Nanobody designs against a Pseudomonas PucR helix-turn-helix domain

A glutamate near the end of a helix was the centre of this site on the PucR C-terminal helix-turn-helix domain-containing protein from Pseudomonas, and the starting nanobody (VHH) folded its CDR2 loop around it. All structures and changes in binding described here were computed, and none was measured.

Target sequence: MYDNAQDEQSWLPTNLEDARRIHRRVLGTLTDYDAQQGGQLQHTLLVFLQQNRSWQKAADRLNVHKQTLVYRIRRIEEISGRSLDPAEDVAVLWIALRAGQIARIME

Starting nanobody: QVQLVESGGGLVQTGGSLRLSCAASGRNTSNYVMGWFRQAPGKEREFVSSIGWRGGVTFYANSVKGRFTISRDNAKNTVYLQMNSLKAEDTAVYYCAAADKTAGSWYDPDAFKYWGQGTQVTVSS

Predicted starting complex, target first:
Amino acid sequence: MYDNAQDEQSWLPTNLEDARRIHRRVLGTLTDYDAQQGGQLQHTLLVFLQQNRSWQKAADRLNVHKQTLVYRIRRIEEISGRSLDPAEDVAVLWIALRAGQIARIME
Amino acid sequence: QVQLVESGGGLVQTGGSLRLSCAASGRNTSNYVMGWFRQAPGKEREFVSSIGWRGGVTFYANSVKGRFTISRDNAKNTVYLQMNSLKAEDTAVYYCAAADKTAGSWYDPDAFKYWGQGTQVTVSS
């Protein structure tokens, strides 16, 4: 029996500088792409992961055709250099999304 | 290990066009983000354009947007920069560079591991 009560946030950033660094390191180029193109790839990534990578549920939540979601996911994978299939890549992307949310709150 | 060789530089008049090429050789050359940077005399190296490892995503510096087009042919392991409507301000040594596909930036020179020797572009008025 192991007690992990020390800090459930030990793997999350605790200050603004670290939160920004983690987010920029993994998703900085994706964020910049969205800003430059007026796109919503980072939001699409968040929703896709929140819907447990269900294509139909994510497409419905985003109010887009499934083909549009397929194109967006391919761009997300190209820009991030990561796949949305292996647990390691998904975890890295999720942590970076959370870091970005934390940084905006802490500002 | 990746080796990059630029070509296509030269002298051109204002308003002219030039096409730069960057031949990549080495392991897994199709798995790299490719970029063009330039350095004018007395200035720091600056970002020009970059393209994703699949060729589907591109970035451009604001100063070249609309005039320059980056492309790649992964079958030939070559990246191109088509430069149109050239201005005197475009005079510089142009460098091809490669970064890992998971690099944290496609526009910060520090994110790029491999660099070519550069090719001179001179735009005369």

Numbering is sequential along each chain, not by an antibody scheme. The glutamate was target E78, contacted by binder W53, R54, G55, G56 and V57. Binder F59, also in CDR2, lay against a second target helix at T29, D32 and Y33. From CDR3, W106 reached both helices, Y107 hydrogen bonded to target R24 and D32, and K101 and T102 rested on the target's G81–R82 loop. All swaps were made in the nanobody, each time on the best design so far, called the working design.

Grafting G56Y+K101Y onto the starting nanobody was predicted to loosen its grip greatly. The backbone of G56 had hydrogen bonded to target R75 and E78, and K101 had rested on target G81. The variant had no reliable bound structure. A tyrosine ring may not fit where glycine came so close to the helix, though either swap could have been responsible.

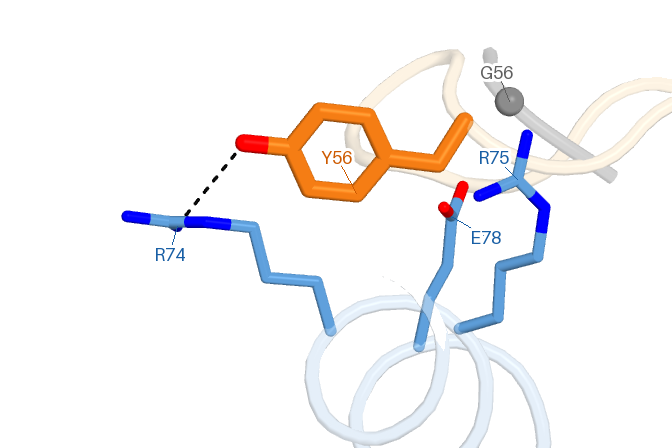
G56Y beside target R74, R75 and E78, with the old side chain gray, the new one orange and target residues blue. Throughout, dashed lines are the polar contacts of just the one model drawn; some don't hold up in repeat predictions, and the text doesn't count them.

G52K+K101Q strongly destabilized the modelled complex, and again no binding position could be trusted. Binder G52 had only grazed target E78. Lysine might in principle pair with that glutamate, but it also put a long side chain where there had been none, while glutamine removed the positive charge beside target G81.

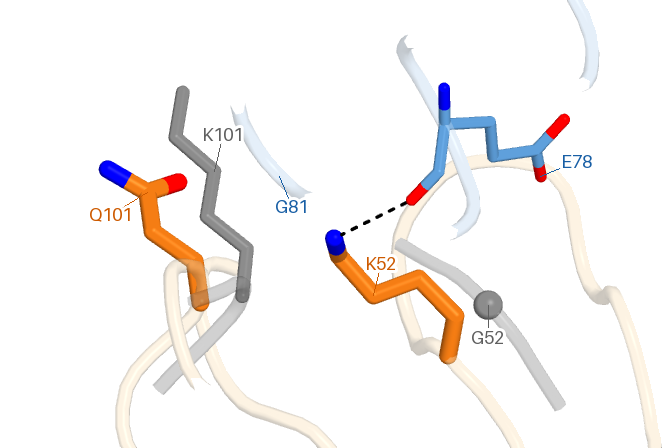
K101Q and G52K with target E78 and G81.

With G55S+G56A, predicted affinity decreased. Both glycines had bonded to target E78 through their backbones, and neither replacement kept a steady contact. Binder W106 gained a hydrogen bond to the backbone of target I79, but W53 lost its bond to the E78 backbone, R54 its salt bridge with target E77, and K101 its contact with G81. Even small side chains seemed to disturb this turn, perhaps because glycine allows backbone angles that other residues resist.

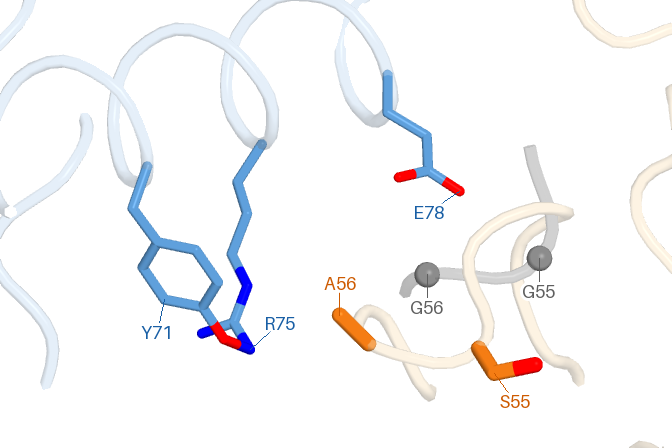
G56A and G55S with target Y71, R75 and E78.

The V57A+G104S variant was predicted to bind more strongly than the starting nanobody. Valine had packed against target Y33, R75, E78 and I79; alanine kept Y33 and I79 and made a backbone hydrogen bond to E78. In CDR3, G104 had only brushed the target, whereas serine packed against R25 and bonded through its backbone to target T29. Either change could have seated the binder better. This became the working design.

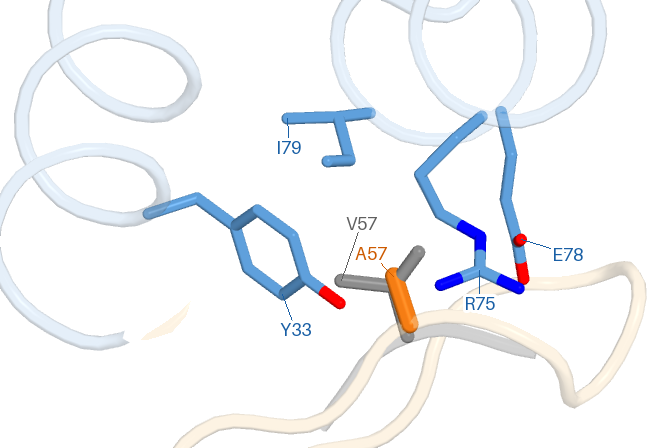
V57A with target Y33, R75, E78 and I79.

Adding A57S+W106T greatly weakened the predicted grip and left no credible complex. Binder A57 had sat against target Y33 and I79, and W106 had covered target T29, E78 and I79. Serine brought a hydroxyl to a largely nonpolar spot and threonine could not span what tryptophan had, so the pair probably undermined the hydrophobic centre of the interface.

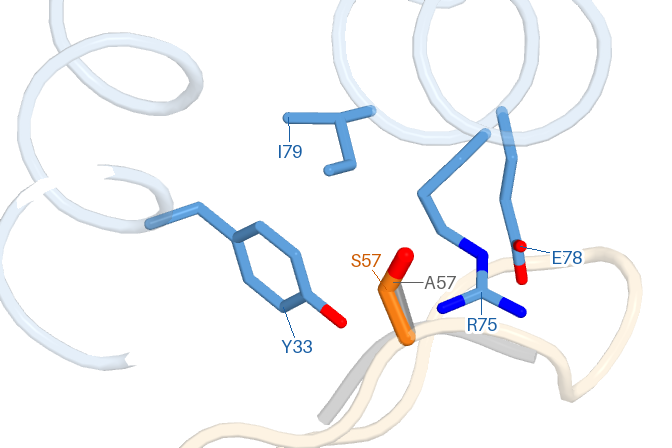
A57S laid onto the earlier design's pose, with target Y33, R75, E78 and I79.

The computed outcome of F59D+K101L was a far less stable complex, with no dependable placement of the binder. F59 had lain against target T29, D32 and Y33. Aspartate removed that ring and put a negative charge near D32, a plausible source of repulsion. Leucine meanwhile replaced the lysine that had rested on target G81.

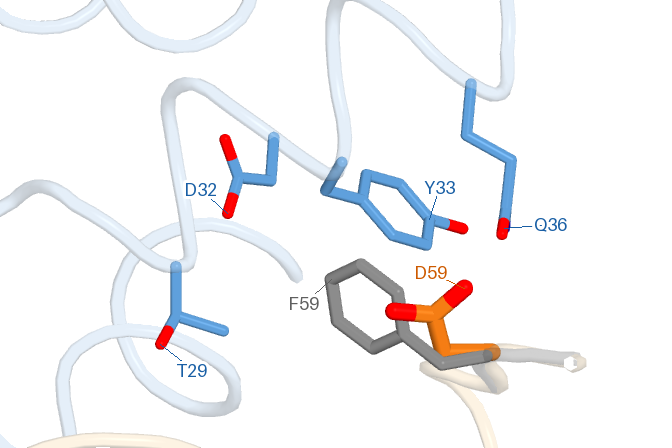
F59D laid onto the earlier design's pose, with target T29, D32, Y33 and Q36.

For G56N+F59Y, modelled affinity fell far below that of the working design. N56 kept the backbone bond to target E78 but lost the one to R75. Y59 packed against target D32 and Q36, leaving T29 and Y33, and binder framework residue Y60 gained a backbone bond to Q36. That bond evidently did not offset the changes in the turn and at the ring.

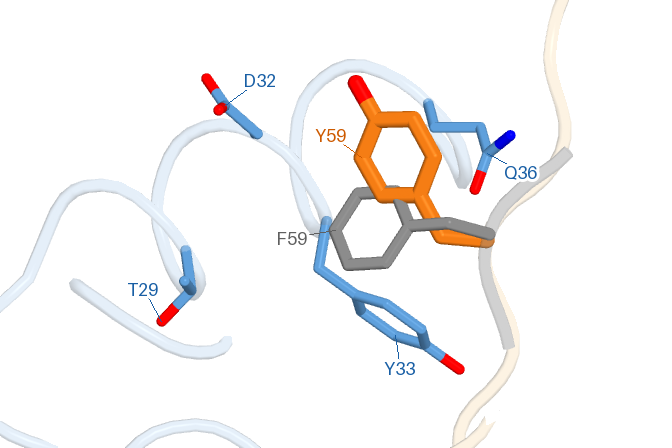
F59Y with target T29, D32, Y33 and Q36.

Binding of the R54H+G56A variant was predicted to be weaker. Binder R54 had formed a salt bridge with target E77 and a hydrogen bond to the backbone of R74, despite the like charge of that arginine. Histidine, shorter and mostly neutral, kept only the contacts with E78. A56, like asparagine before it, lost the bond to target R75.

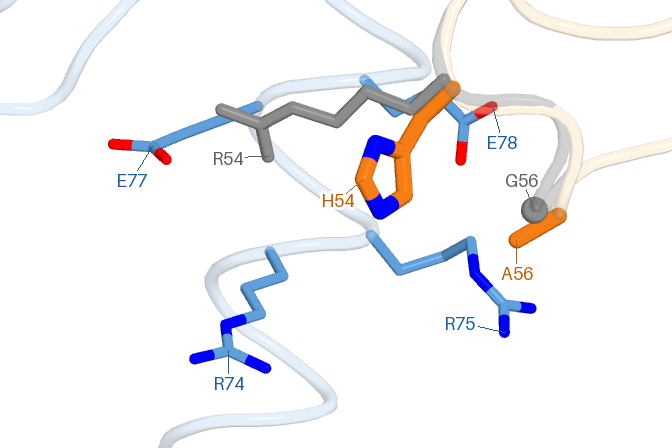
R54H and G56A with target R74, R75, E77 and E78.

Grafting G55Y+W106M onto the working design loosened its computed hold severely. Y55 kept the backbone bond to target E78 and added packing on R74 and E78, but binder W53 traded its side-chain contacts with E78 for a backbone bond, and R54 lost its bond to R74. Methionine retained only target I79 of the surface that tryptophan had covered, although binder Y107 now touched target T29. The new ring appeared to displace its neighbours.

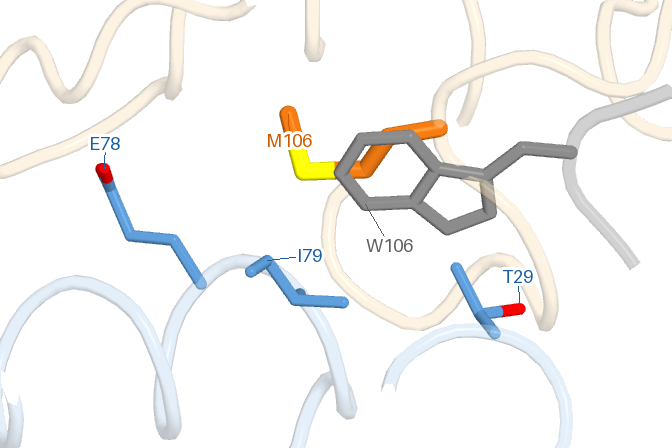
W106M with target T29, E78 and I79.

R54M+F59Y destabilized the predicted complex. Methionine, like histidine, held on to target E78 but offered nothing to E77 or the R74 backbone, which suggests that arginine's charged tip mattered. Y59 this time hydrogen bonded to the backbone of target T29 and Y33 and packed only on Y33. Binder G56 also lost its bond to target R75, and S104 its contact with R25.

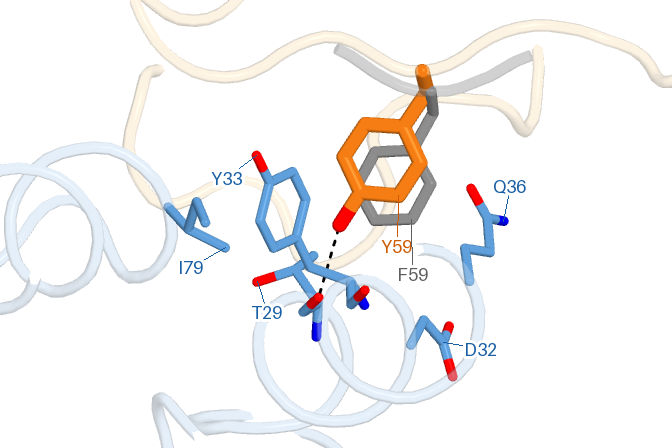
F59Y with target T29, D32, Y33, Q36 and I79.

With W53Y+A57Q, expected affinity dropped steeply, and no convincing complex formed. Binder W53 had packed on target E78 and bonded to its backbone, a geometry that tyrosine may be unable to copy. Glutamine put a longer, polar side chain where A57 met target Y33 and I79. The two effects could not be separated.

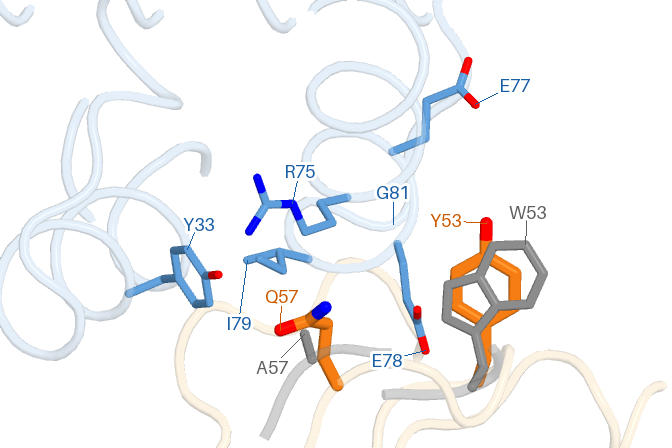
A57Q and W53Y with target Y33, R75, E77, E78, I79 and G81.

The T29V+A57V variant was predicted to bind about as well as the working design, which was kept. The binder's own position 29, in CDR1, made no steady contact before or after. Restored V57 regained packing on target R75 and E78 and kept the backbone bond to E78, while binder F59 lost touch with D32. Position 57 thus seemed to accept either small nonpolar residue, hinting that G104S had supplied the earlier gain.

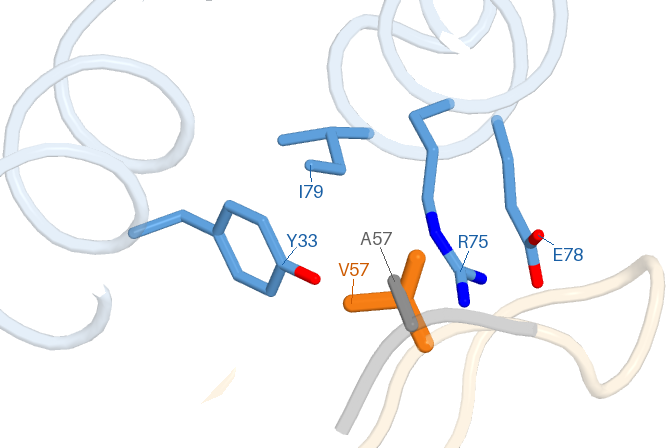
A57V with target Y33, R75, E78 and I79.

Introducing S104P+Y107H left the modelled grip essentially unchanged, and the swaps were not kept. Proline reproduced serine's packing on target R25 and its backbone bond to target T29, so the serine hydroxyl appeared dispensable. Histidine took over tyrosine's hydrogen bond to target D32, and binder Y60 gained its backbone bond to Q36.

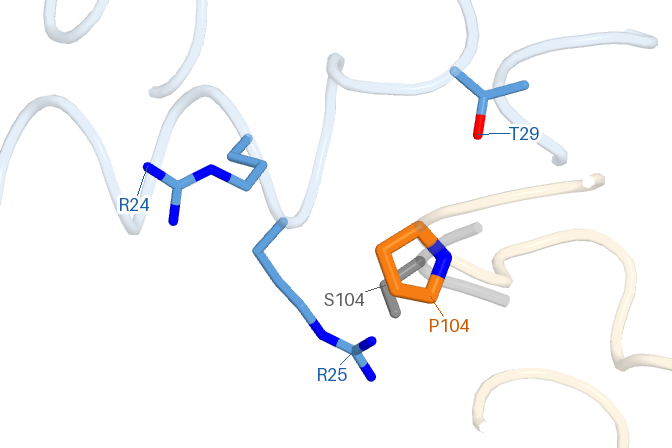
S104P with target R24, R25 and T29.

The predicted result of G55Y+Y107R was a less stable complex. R107 turned the hydrogen bond with target D32 into a salt bridge, Y55 packed on target R74 and E78 with backbone bonds to R75 and E78, and binder A57 and Y60 gained contacts with R75 and Q36. Yet, as in the earlier design with Y55, W53 lost its side-chain hold on E78 and R54 its bond to R74. The repeat pointed to the tyrosine as the likely cause.

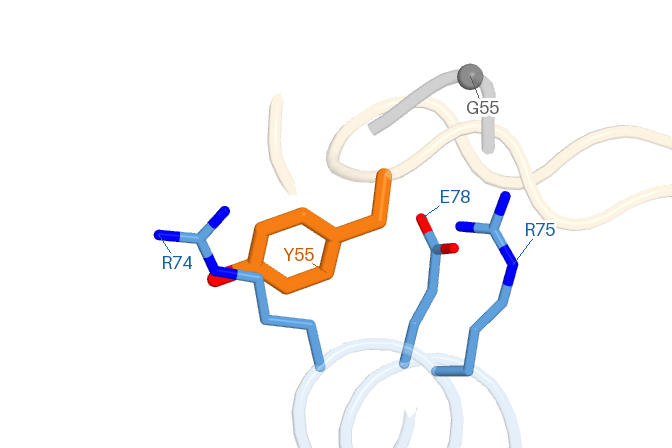
G55Y with target R74, R75 and E78, the old binder laid onto the new pose.

For G55P+K101S, computed affinity was far lower, and the binder could not be placed reliably. Proline restricts the backbone and lacks an amide hydrogen, probably a poor match for a turn that bonded to target E78 through its main chain. Serine shortened the residue that had reached target G81. Every design that replaced K101 lost a reliable pose, but each also carried another swap.

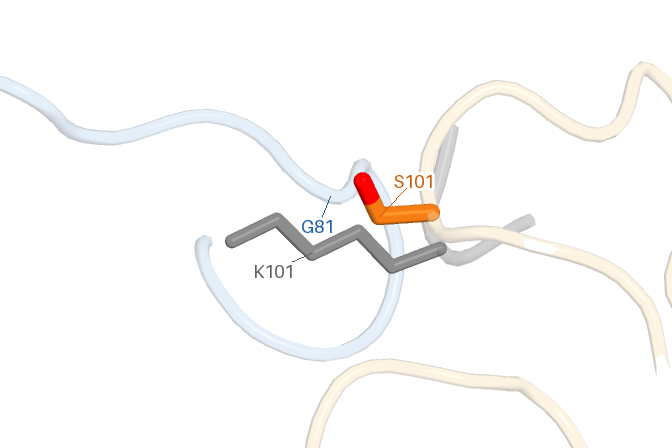
K101S laid onto the earlier design's pose, with target G81.

Binding of the V33R+D110S variant was predicted to be far stronger than that of the working design. Binder V33, in CDR1, had made no steady contact, whereas arginine hydrogen bonded to the backbone of target I79. Carbonyls at the end of a helix often lack partners and suit a positive donor. Position 110 in CDR3 made no steady contact as either residue. Binder A57 gained packing on target E78, Y60 a backbone bond to Q36, and W106 a bond to the backbone of target T29, while F59 stopped packing on T29 and W106 on E78. The arginine is the more direct explanation, though removing a negative charge may also have helped. Both swaps were kept.

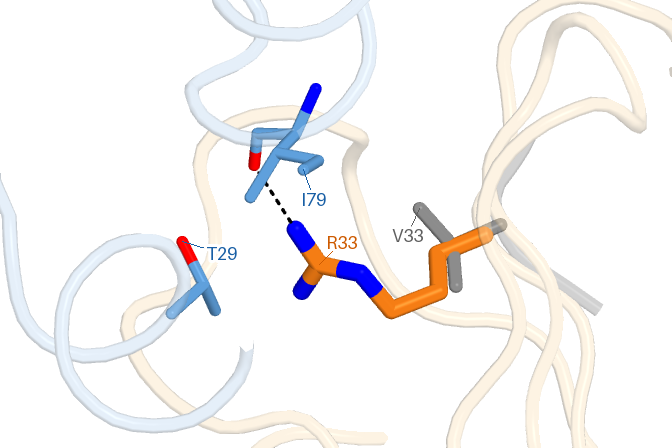
V33R with target T29 and I79.

That design, carrying V33R+V57A+G104S+D110S, was the best overall, with a confidently modelled interface and far better predicted binding than the start.

Final nanobody: QVQLVESGGGLVQTGGSLRLSCAASGRNTSNYRMGWFRQAPGKEREFVSSIGWRGGATFYANSVKGRFTISRDNAKNTVYLQMNSLKAEDTAVYYCAAADKTASSWYDPSAFKYWGQGTQVTVSS

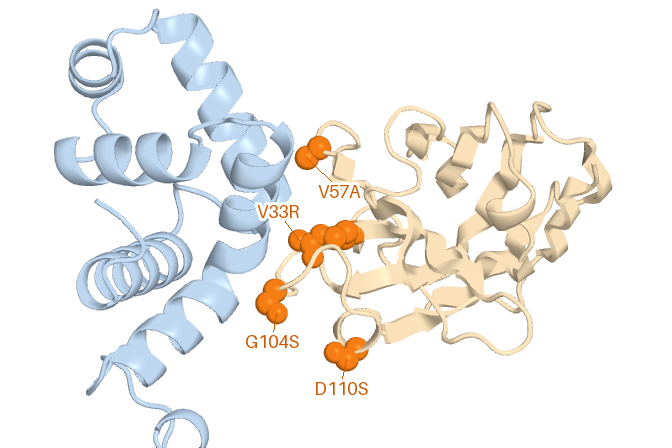
The final complex, with the target pale blue, the binder pale orange and side chains that differ from the start as orange spheres.

The predictions favored a binder that gripped the end of the target helix around E78 with W53, R54 and an intact G55–G56 turn, with R54 reaching target E77 and R33 bonding to the I79 backbone. Around target Y33 and I79 they favored nonpolar packing from alanine or valine at binder position 57, F59 and W106. Serine or proline at 104 suited target R25, and K101 was best left beside G81. Position 107 accepted tyrosine or histidine and was not among the final contacts. Since swaps came in pairs, the cautions are inferences: avoid side chains at 52, 55 and 56, polar residues at 57 and 59, smaller residues at 53 and 106, and loss of the arginine at 54.